Binder substitutions at a two-stranded edge of a DUF866 domain protein

The target is a DUF866 domain-containing protein from Pentapetalae, a group of flowering plants. The binding site poses a mixed chemical problem. Two target strands offer backbone groups that a binder strand can pair with, and they carry greasy and aromatic side chains between polar ones. Around them lie loops with prolines, acidic residues and an arginine. A binder must therefore pair its backbone, bury greasy surface and satisfy polar groups at once. The structures and binding outcomes described here all come from computer models; none was measured in a laboratory.

Target sequence: MVKFLLKIAADLQNLTNLQPQGGCDDPSFSYLFKCKLCLRDGTVTVIPGRGKPLTQEESEAENYAPLMLFECRGYEPIDYVFGGGWKVESLEGTKFEGVDLSGGDFAEYDEEGEYDVKISNLRSTFDVVK
Starting binder sequence: EIEVYVKFVEDDKERDFKVEAEELESEDDNYVYYRVIIKFVVDDEERKFKVDLAVRRKGKRRREQVIIFMFQIDDGDYLEIKIKIIN

Predicted structure:
């Protein structure tokens, strides 16, 4: 049994706290995973409660934020495909909900901050953890 | 309520799948636990894939969560397992 932590990163322009709209365990948040079968029989257990928002500080440091934990046997997750159902907020506090990242980016104008906001350079990784 | 859909994505061949899905009994106030078992045949060998899920209990509104696993079986062939959870 191997535990994989799915983590995400993105470039956040004047935005912070990118996360599923209902939080780390959002029961409405959809996932698409690409995987490789390594053995004849495989198992996966999805372990809740391990996600954190991607903050602007973490984005600027080019760090990843955890999204989901898996315990696996006989298969290997190799990719995660970004979809919809995200929320994010501007540095001024403007909330953007229902954000769809399937197109690879998000861009708007924040009237309160009088600046553009943008999400780009979406990345994901699977780290083996203890 | 849980629904499971299984198919080979780029293969028109008729395939046999055996799918079992159930909600597991639990005293957990925060999560509902589901088990999905898929049995299928590749190259005359039976394979089994099991998924155990913990889904946060909903309050008052009906919600839909979809989890899709795309497994590369052969060069150009994928097995798609779509698990749909409706509260």
């Amino acid at each position: 049994m191997v535990k994989f932590l799915l983590k995400i990163a993105a470039d956040l322009q004047n935005l912070t706290n990118l996360q599923p709209q209902g939080g780390c365990d959002d029961p409405s948040f959809s996932y698409l995973f690409k995987c490789k079968l390594c053995l004849r029989d495989g198992t996966v257990t999805v372990i809740p409660g391990r996600g954190k928002p991607l903050t602007q500080e973490e984005s600027e440091a080019e760090n990843y934020a955890p999204l989901m934990l898996f315990e696996c046997r006989g298969y290997e997750p190799i990719d995660y495909v970004f979809g919809g159902g995200w929320k994010v907020e501007s540095l001024e506090g403007t909330k953007f909900e229902g954000v769809d990242l399937s197109g690879g980016d998000f861009a708007e104008y924040d009237e309160e901050g009088e600046y553009d906001v943008k999400i780009s350079n979406l990345r994901s990784t699977f780290d083996v953890v203890k | 309520e849980i629904e499971v859909y299984v198919k080979f994505v780029e293969d028109d061949k008729e395939r046999d799948f055996k799918v079992e899905a159930e909600e597991l009994e639990s005293e957990d106030d925060n999560y509902v636990y589901y088990r999905v078992i898929i049995k299928f045949v590749v190259d005359d060998e039976e394979r089994k894939f099991k998924v155990d899920l913990a889904v946060r209990r909903k309050g008052k509104r009906r919600r839909e969560q979809v989890i899709i696993f795309m497994f590369q079986i052969d060069d150009g062939d994928y097995l798609e397992i779509k698990i749909k959870i409706i509260n």

In the starting model, the binder's fourth strand (about 45 to 56) ran along target residues 40 to 46, and its fifth strand (about 63 to 72) ran along target residues 29 to 37. Each variant below was built from the best design so far and compared with it.

The first variant combined V51I and I68D. Binder V51, on strand 4, packed against target V44. Binder I68, on strand 5, paired its backbone with target Y31 and F33 and rested on target L32. Together the substitutions were predicted to diminish binding, so the starting design was kept. D68 still lay against L32, but its backbone pairing was no longer seen, and I51 made only light contact with V44. A likely reason is that a charged carboxylate is a poor neighbor for leucine.

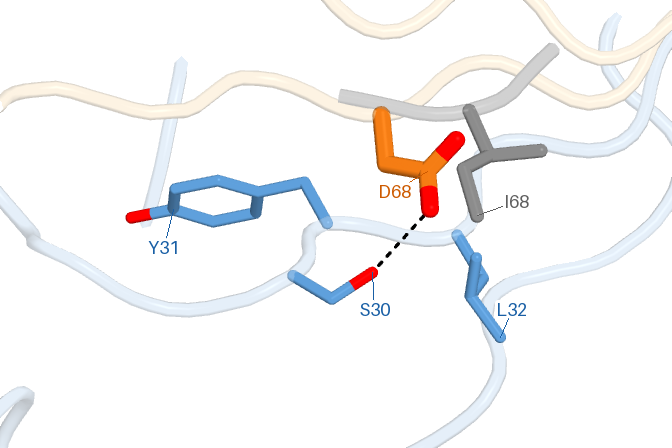
Close-up of I68D, with the old side chain in gray, the new one in orange and target residues S30, Y31 and L32 in blue. Each close-up shows one of several predicted models, with close polar atoms joined by dashes; the discussion ignores those that don't recur across predictions.

The next variant carried R63K and I67V, both on strand 5. Binder R63 sat against target S28, while binder I67 filled the space by target Y31 and F33. This pair was expected to reduce affinity and was set aside. K63 touched target P27 as well as S28, but V67 kept only F33. Valine is smaller than isoleucine, which may explain the lost contact with Y31.

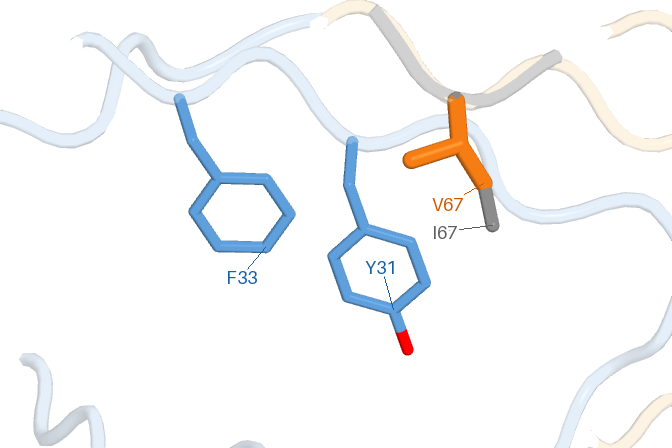
Close-up of I67V beside target residues Y31 and F33.

Then came F49N with I67D. Binder F49, on strand 4, packed on target G42, V44 and Y75, and I67 was again the residue between target Y31 and F33. Binding was predicted to diminish sharply, and neither substitution was kept. The model could not place the new side chains reliably, so there were no new contacts to interpret. Putting a negative charge between two aromatic residues is one plausible cause.

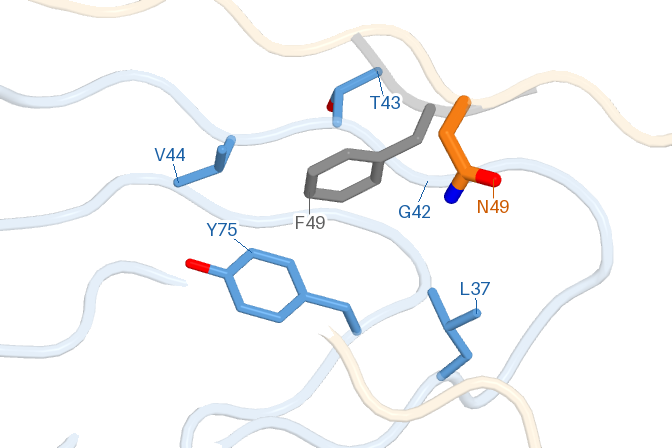
Close-up of F49N, laid onto the earlier design's pose, near target residues L37, G42, T43, V44 and Y75.

F49N returned in the following variant, this time with R47Y. Binder R47 packed on target R40, an arginine facing an arginine. The pair was predicted to boost binding, and both substitutions were carried forward. Y47 touched target L37 as well as R40, while N49 gave up G42 and V44 but hydrogen-bonded to Y75. Replacing one of two like charges with an aromatic ring probably suited R40 better, though the pair was never separated.

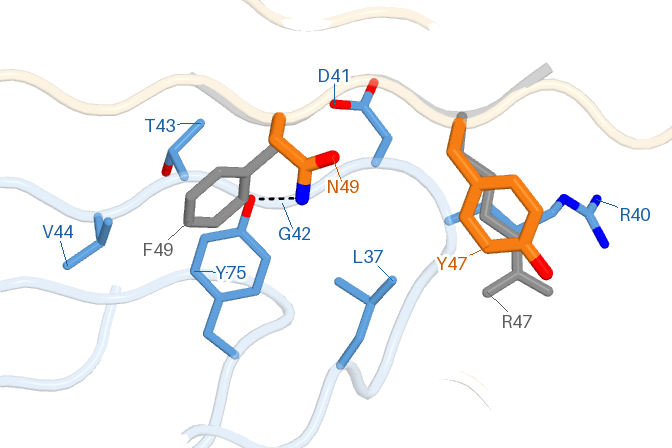
Close-up of F49N and R47Y near target residues L37, R40, D41, G42, T43, V44 and Y75.

Y31H and Q72N were tried next. Binder Y31, on strand 3, hydrogen-bonded to target D25 and packed on target P48; binder Q72, near the end of strand 5, paired its backbone with target C35. The variant was expected to reduce affinity greatly, and the best design so far stood. N72 kept its pairing, but H31 kept only P48. The missing hydrogen bond to D25 may have contributed.

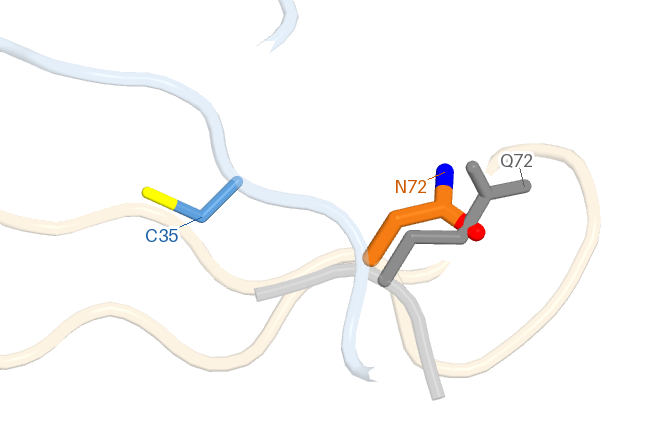
Close-up of Q72N beside target residue C35.

Another variant joined D52T to I67Y. Binder D52, on strand 4, paired its backbone with target V44 and V46 and lay on target T45, while I67 still packed on target Y31 and F33. A large loss of binding was predicted, and both were dropped. T52 reproduced the contacts of D52, whereas Y67 touched Y31 and V46 but no longer F33. Tyrosine's bulk may fit poorly in a place that had held isoleucine.

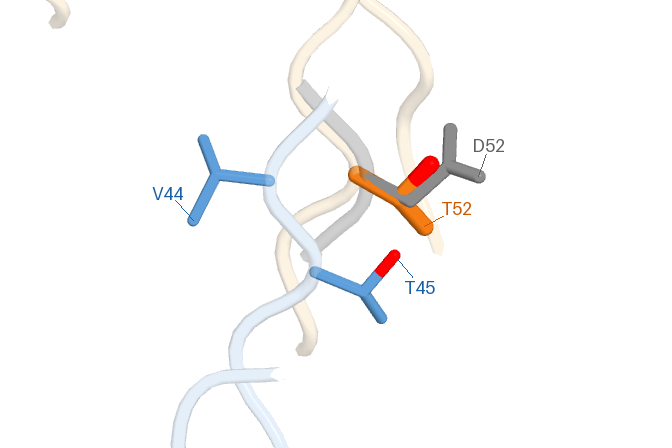
Close-up of D52T beside target residues V44 and T45.

Position 52 changed again in N49T with D52L. N49 hydrogen-bonded to and packed on target Y75, and D52 had the role just described. Affinity was again expected to fall far, so the best design so far was unchanged. Both new residues kept their predecessors' contacts, although nearby V51 lost target V44 and I67 lost target Y31. Those small shifts do not explain so large a drop.

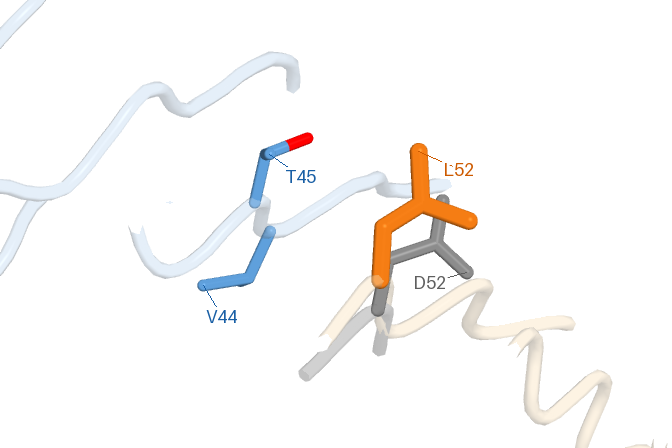
Close-up of D52L beside target residues V44 and T45.

The next pair was K50S and E64F. Binder K50, on strand 4, paired its backbone with target G42 and V44 and packed on target T43; binder E64, on strand 5, only grazed target P27 and S28. Binding was predicted to weaken greatly, and neither was adopted. S50 held every contact of K50, and F64 still only brushed P27. Elsewhere, the hydrogen bond from binder Q65 to target F29 vanished, but the direct contacts offer no clear cause.

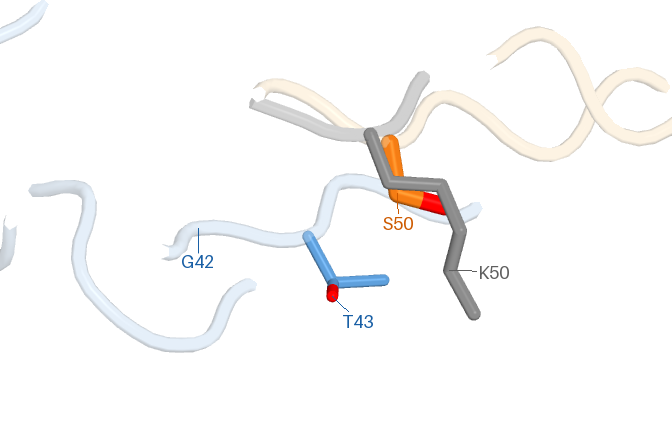
Close-up of K50S beside target residues G42 and T43.

V66N and I67G altered two neighbors on strand 5. Binder V66 used its backbone to hydrogen-bond with target S30 and Y31, and I67 packed on target Y31 and F33. The variant was expected to reduce affinity by a wide margin and was rejected. N66 kept only light contacts around P27 to S30, and G67 held nothing steadily. Glycine has no side chain to fill the space isoleucine had occupied, a likely part of the loss.

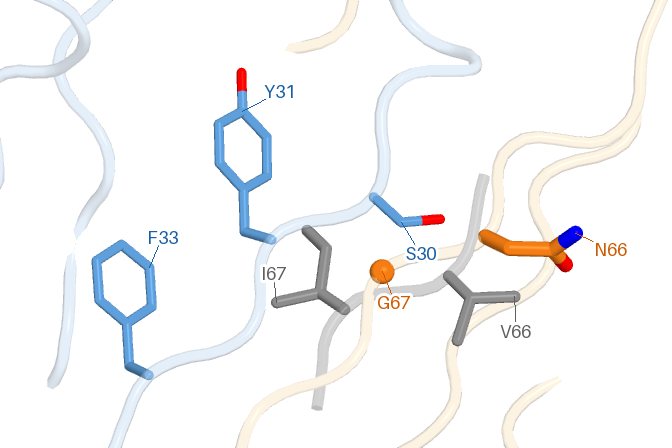
Close-up of V66N and I67G near target residues S30, Y31 and F33.

D52W was then paired with K58V. D52 lined up with target V44, T45 and V46, and binder K58, in the loop after strand 4, rested on target P27. The prediction was a severe loss of binding, and the best design so far remained in place. Neither new side chain could be placed with confidence. Tryptophan is much larger than aspartate, so crowding is a reasonable suspicion.

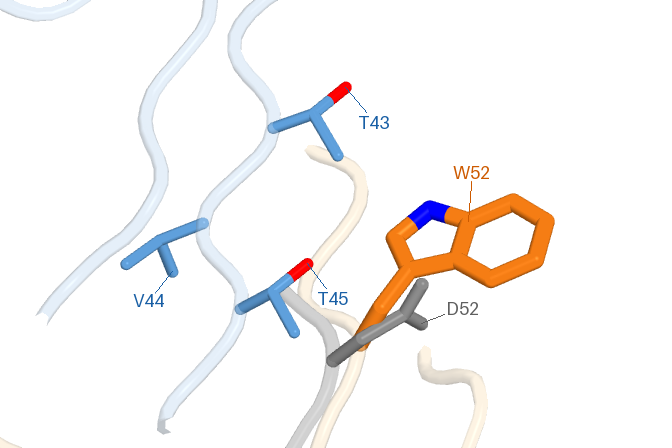
Close-up of D52W near target residues T43, V44 and T45.

E46K and K50E moved charges around strand 4. Binder E46 made only light contact with target R40, and K50 paired with target G42 and V44 while touching T43. Predicted binding was essentially unchanged, and the substitutions were not carried forward. Both new residues kept the old contacts. The two charge changes cancel overall, which may be why so little shifted.

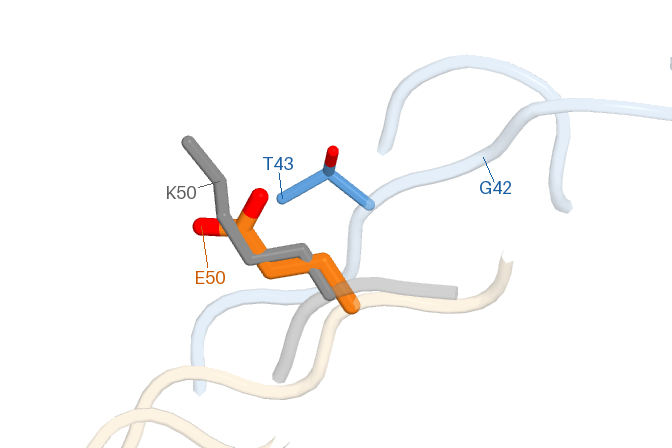
Close-up of K50E beside target residues G42 and T43.

The following variant held Y47W and Q65L. Binder Y47 packed on target L37 and R40. Binder Q65, on strand 5, used its side chain to hydrogen-bond to the backbone of target D26 and F29, and it packed along P27, S28 and F29. Affinity was expected to drop steeply, so both were discarded. W47 kept both its partners, but L65 touched only P27. Leucine's side chain cannot form hydrogen bonds, the most visible difference here.

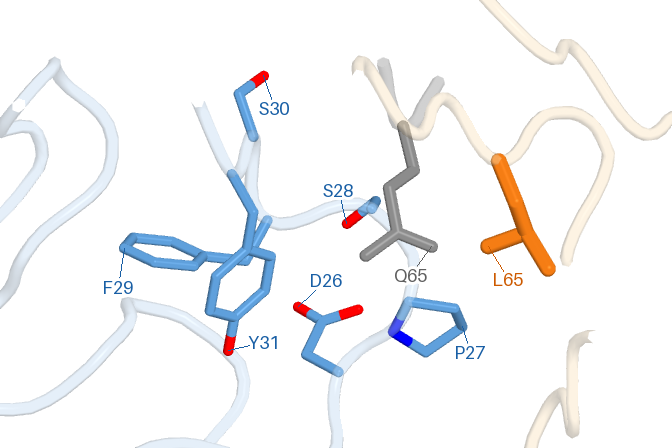
Close-up of Q65L near target residues D26, P27, S28, F29, S30 and Y31.

Q65 changed again in Q65A with M70L. Q65 had the same loop contacts, and binder M70, on strand 5, paired its backbone with target F33 and C35 and packed on K34. Binding was predicted to diminish strongly, and the best design so far stayed. L70 kept all this and added L32, while A65 was left with a backbone pairing to P27. Alanine, like leucine, lacks the amide that had bonded to the loop, so its loss is again a fair suspect.

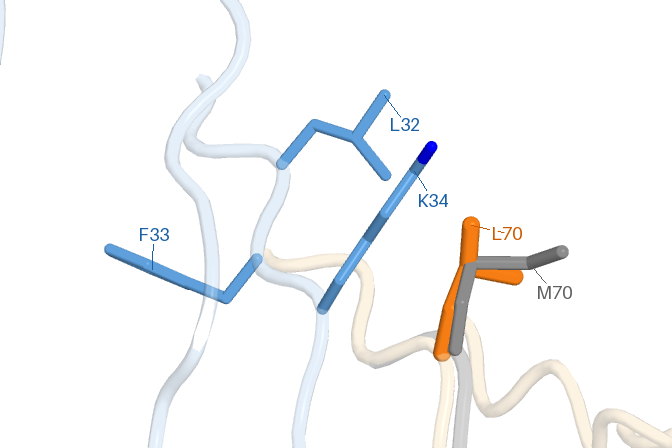
Close-up of M70L near target residues L32, F33 and K34.

V51I came back, now with D52N. V51 packed on target V44, and D52 paired with V44 and V46 while lying on T45. The pair was predicted to boost binding, and both substitutions joined the best design so far. I51 still packed on V44, and N52 kept the pairing and added a hydrogen bond to T45. An uncharged amide may suit this polar neighbor better than a carboxylate, though I51 could have contributed too.

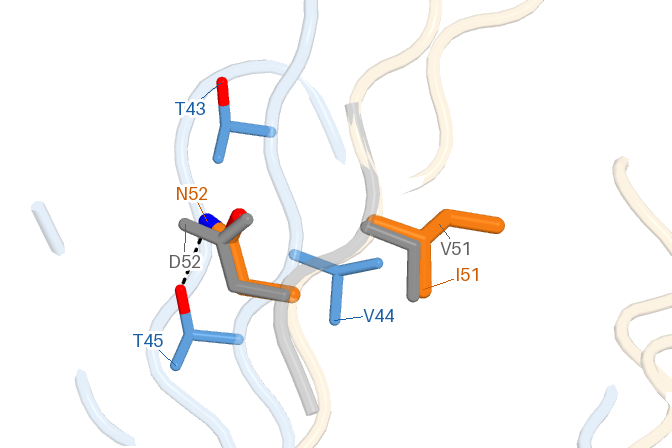
Close-up of D52N and V51I near target residues T43, V44 and T45.

A54I and Q72E followed. Binder A54, on strand 4, touched target P48, and Q72 paired its backbone with target C35 and L37. No real change in affinity was expected, and neither substitution was retained. I54 reached target I47 as well as P48 and paired its backbone with V46; E72 paired just as Q72 had. The larger greasy surface at 54 brought no predicted gain.

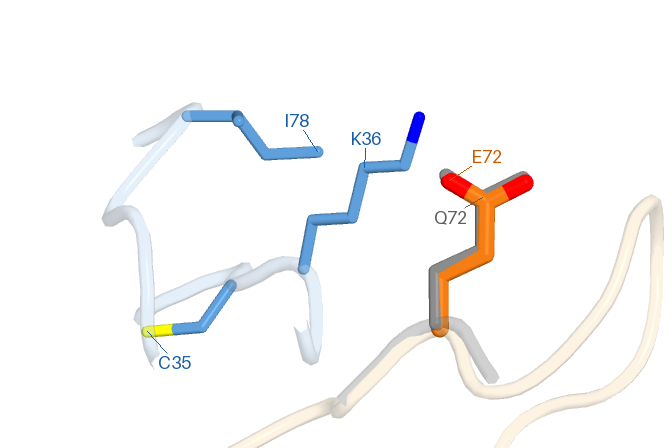
Close-up of Q72E near target residues C35, K36 and I78.

Next were R63N and I67L. R63 now only skimmed target P27 and S28, and I67 packed on target Y31 and F33. The variant was predicted to bind about as well as its parent, which was kept. N63 packed on P27, while L67 touched Y31 and F33 only lightly. Leucine is as greasy as isoleucine and similar in size, which may be why it was tolerated.

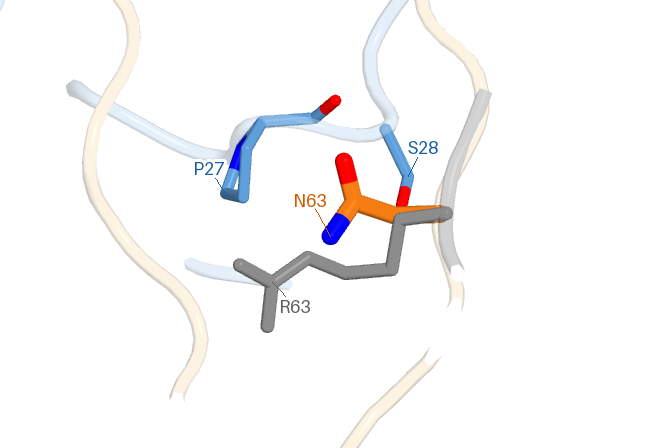
Close-up of R63N beside target residues P27 and S28.

Another variant combined N49V and D77K. N49 hydrogen-bonded to and packed on target Y75; binder D77, on strand 6, had no steady contact with the target. The pair was expected to enhance affinity, and both substitutions were carried forward. V49 gave up the hydrogen bond but still packed on Y75, and K77 also touched nothing steadily. A greasy side chain may suit the aromatic ring, but the contribution of K77 remains unknown.

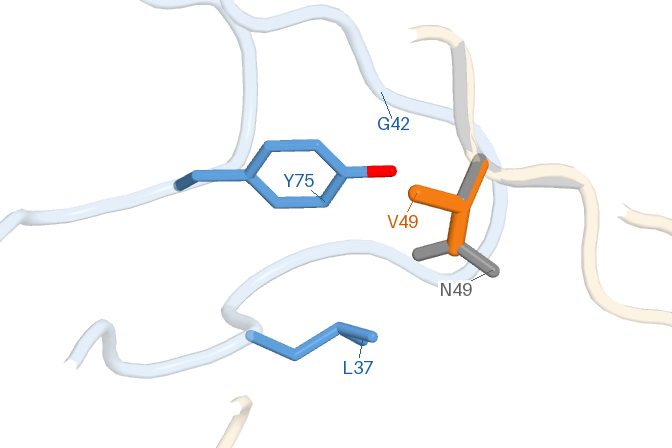
Close-up of N49V near target residues L37, G42 and Y75.

That variant was the overall best. It differed from the start by R47Y, F49V, V51I, D52N and D77K, and its predicted binding was far stronger.

Final binder sequence: EIEVYVKFVEDDKERDFKVEAEELESEDDNYVYYRVIIKFVVDDEEYKVKINLAVRRKGKRRREQVIIFMFQIDDGKYLEIKIKIIN

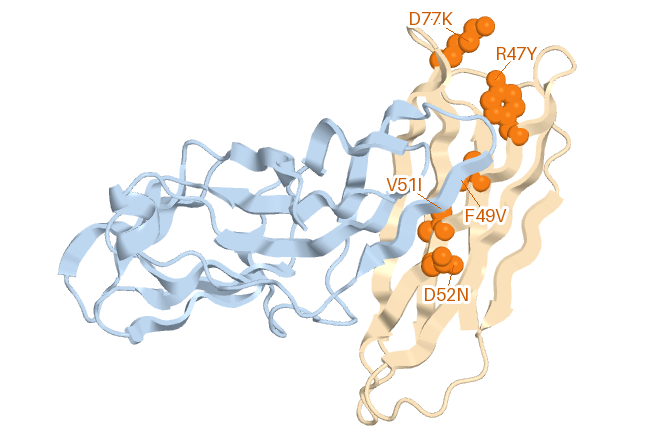
The whole final complex, with the target in pale blue, the binder in pale orange and the side chains that differ from the start as orange spheres.

For this target, the predictions favor a binder that keeps two strands paired with the target's edges and matches each side chain to its neighbor. Position 67 wants a greasy side chain of isoleucine's size beside target Y31 and F33: leucine was tolerated, while variants with valine, aspartate, tyrosine or glycine all fell. Position 65 appears to need glutamine, whose side chain bonds to the loop at D26 and F29; both variants that removed it lost heavily. At 52, asparagine beside T45 was favored, and variants with threonine, leucine or tryptophan did badly. Position 47 favored tyrosine against L37 and R40, and 49 ended with valine against Y75. Tyrosine at 31, near D25, and isoleucine at 68, over L32, are best left alone, though each was tested only once. Positions 50, 54, 63 and 72 tolerated at least one change. Because substitutions were always paired, these lessons are leanings rather than proofs. The clearest things to avoid are charge or missing bulk at 67 and the loss of the amide at 65.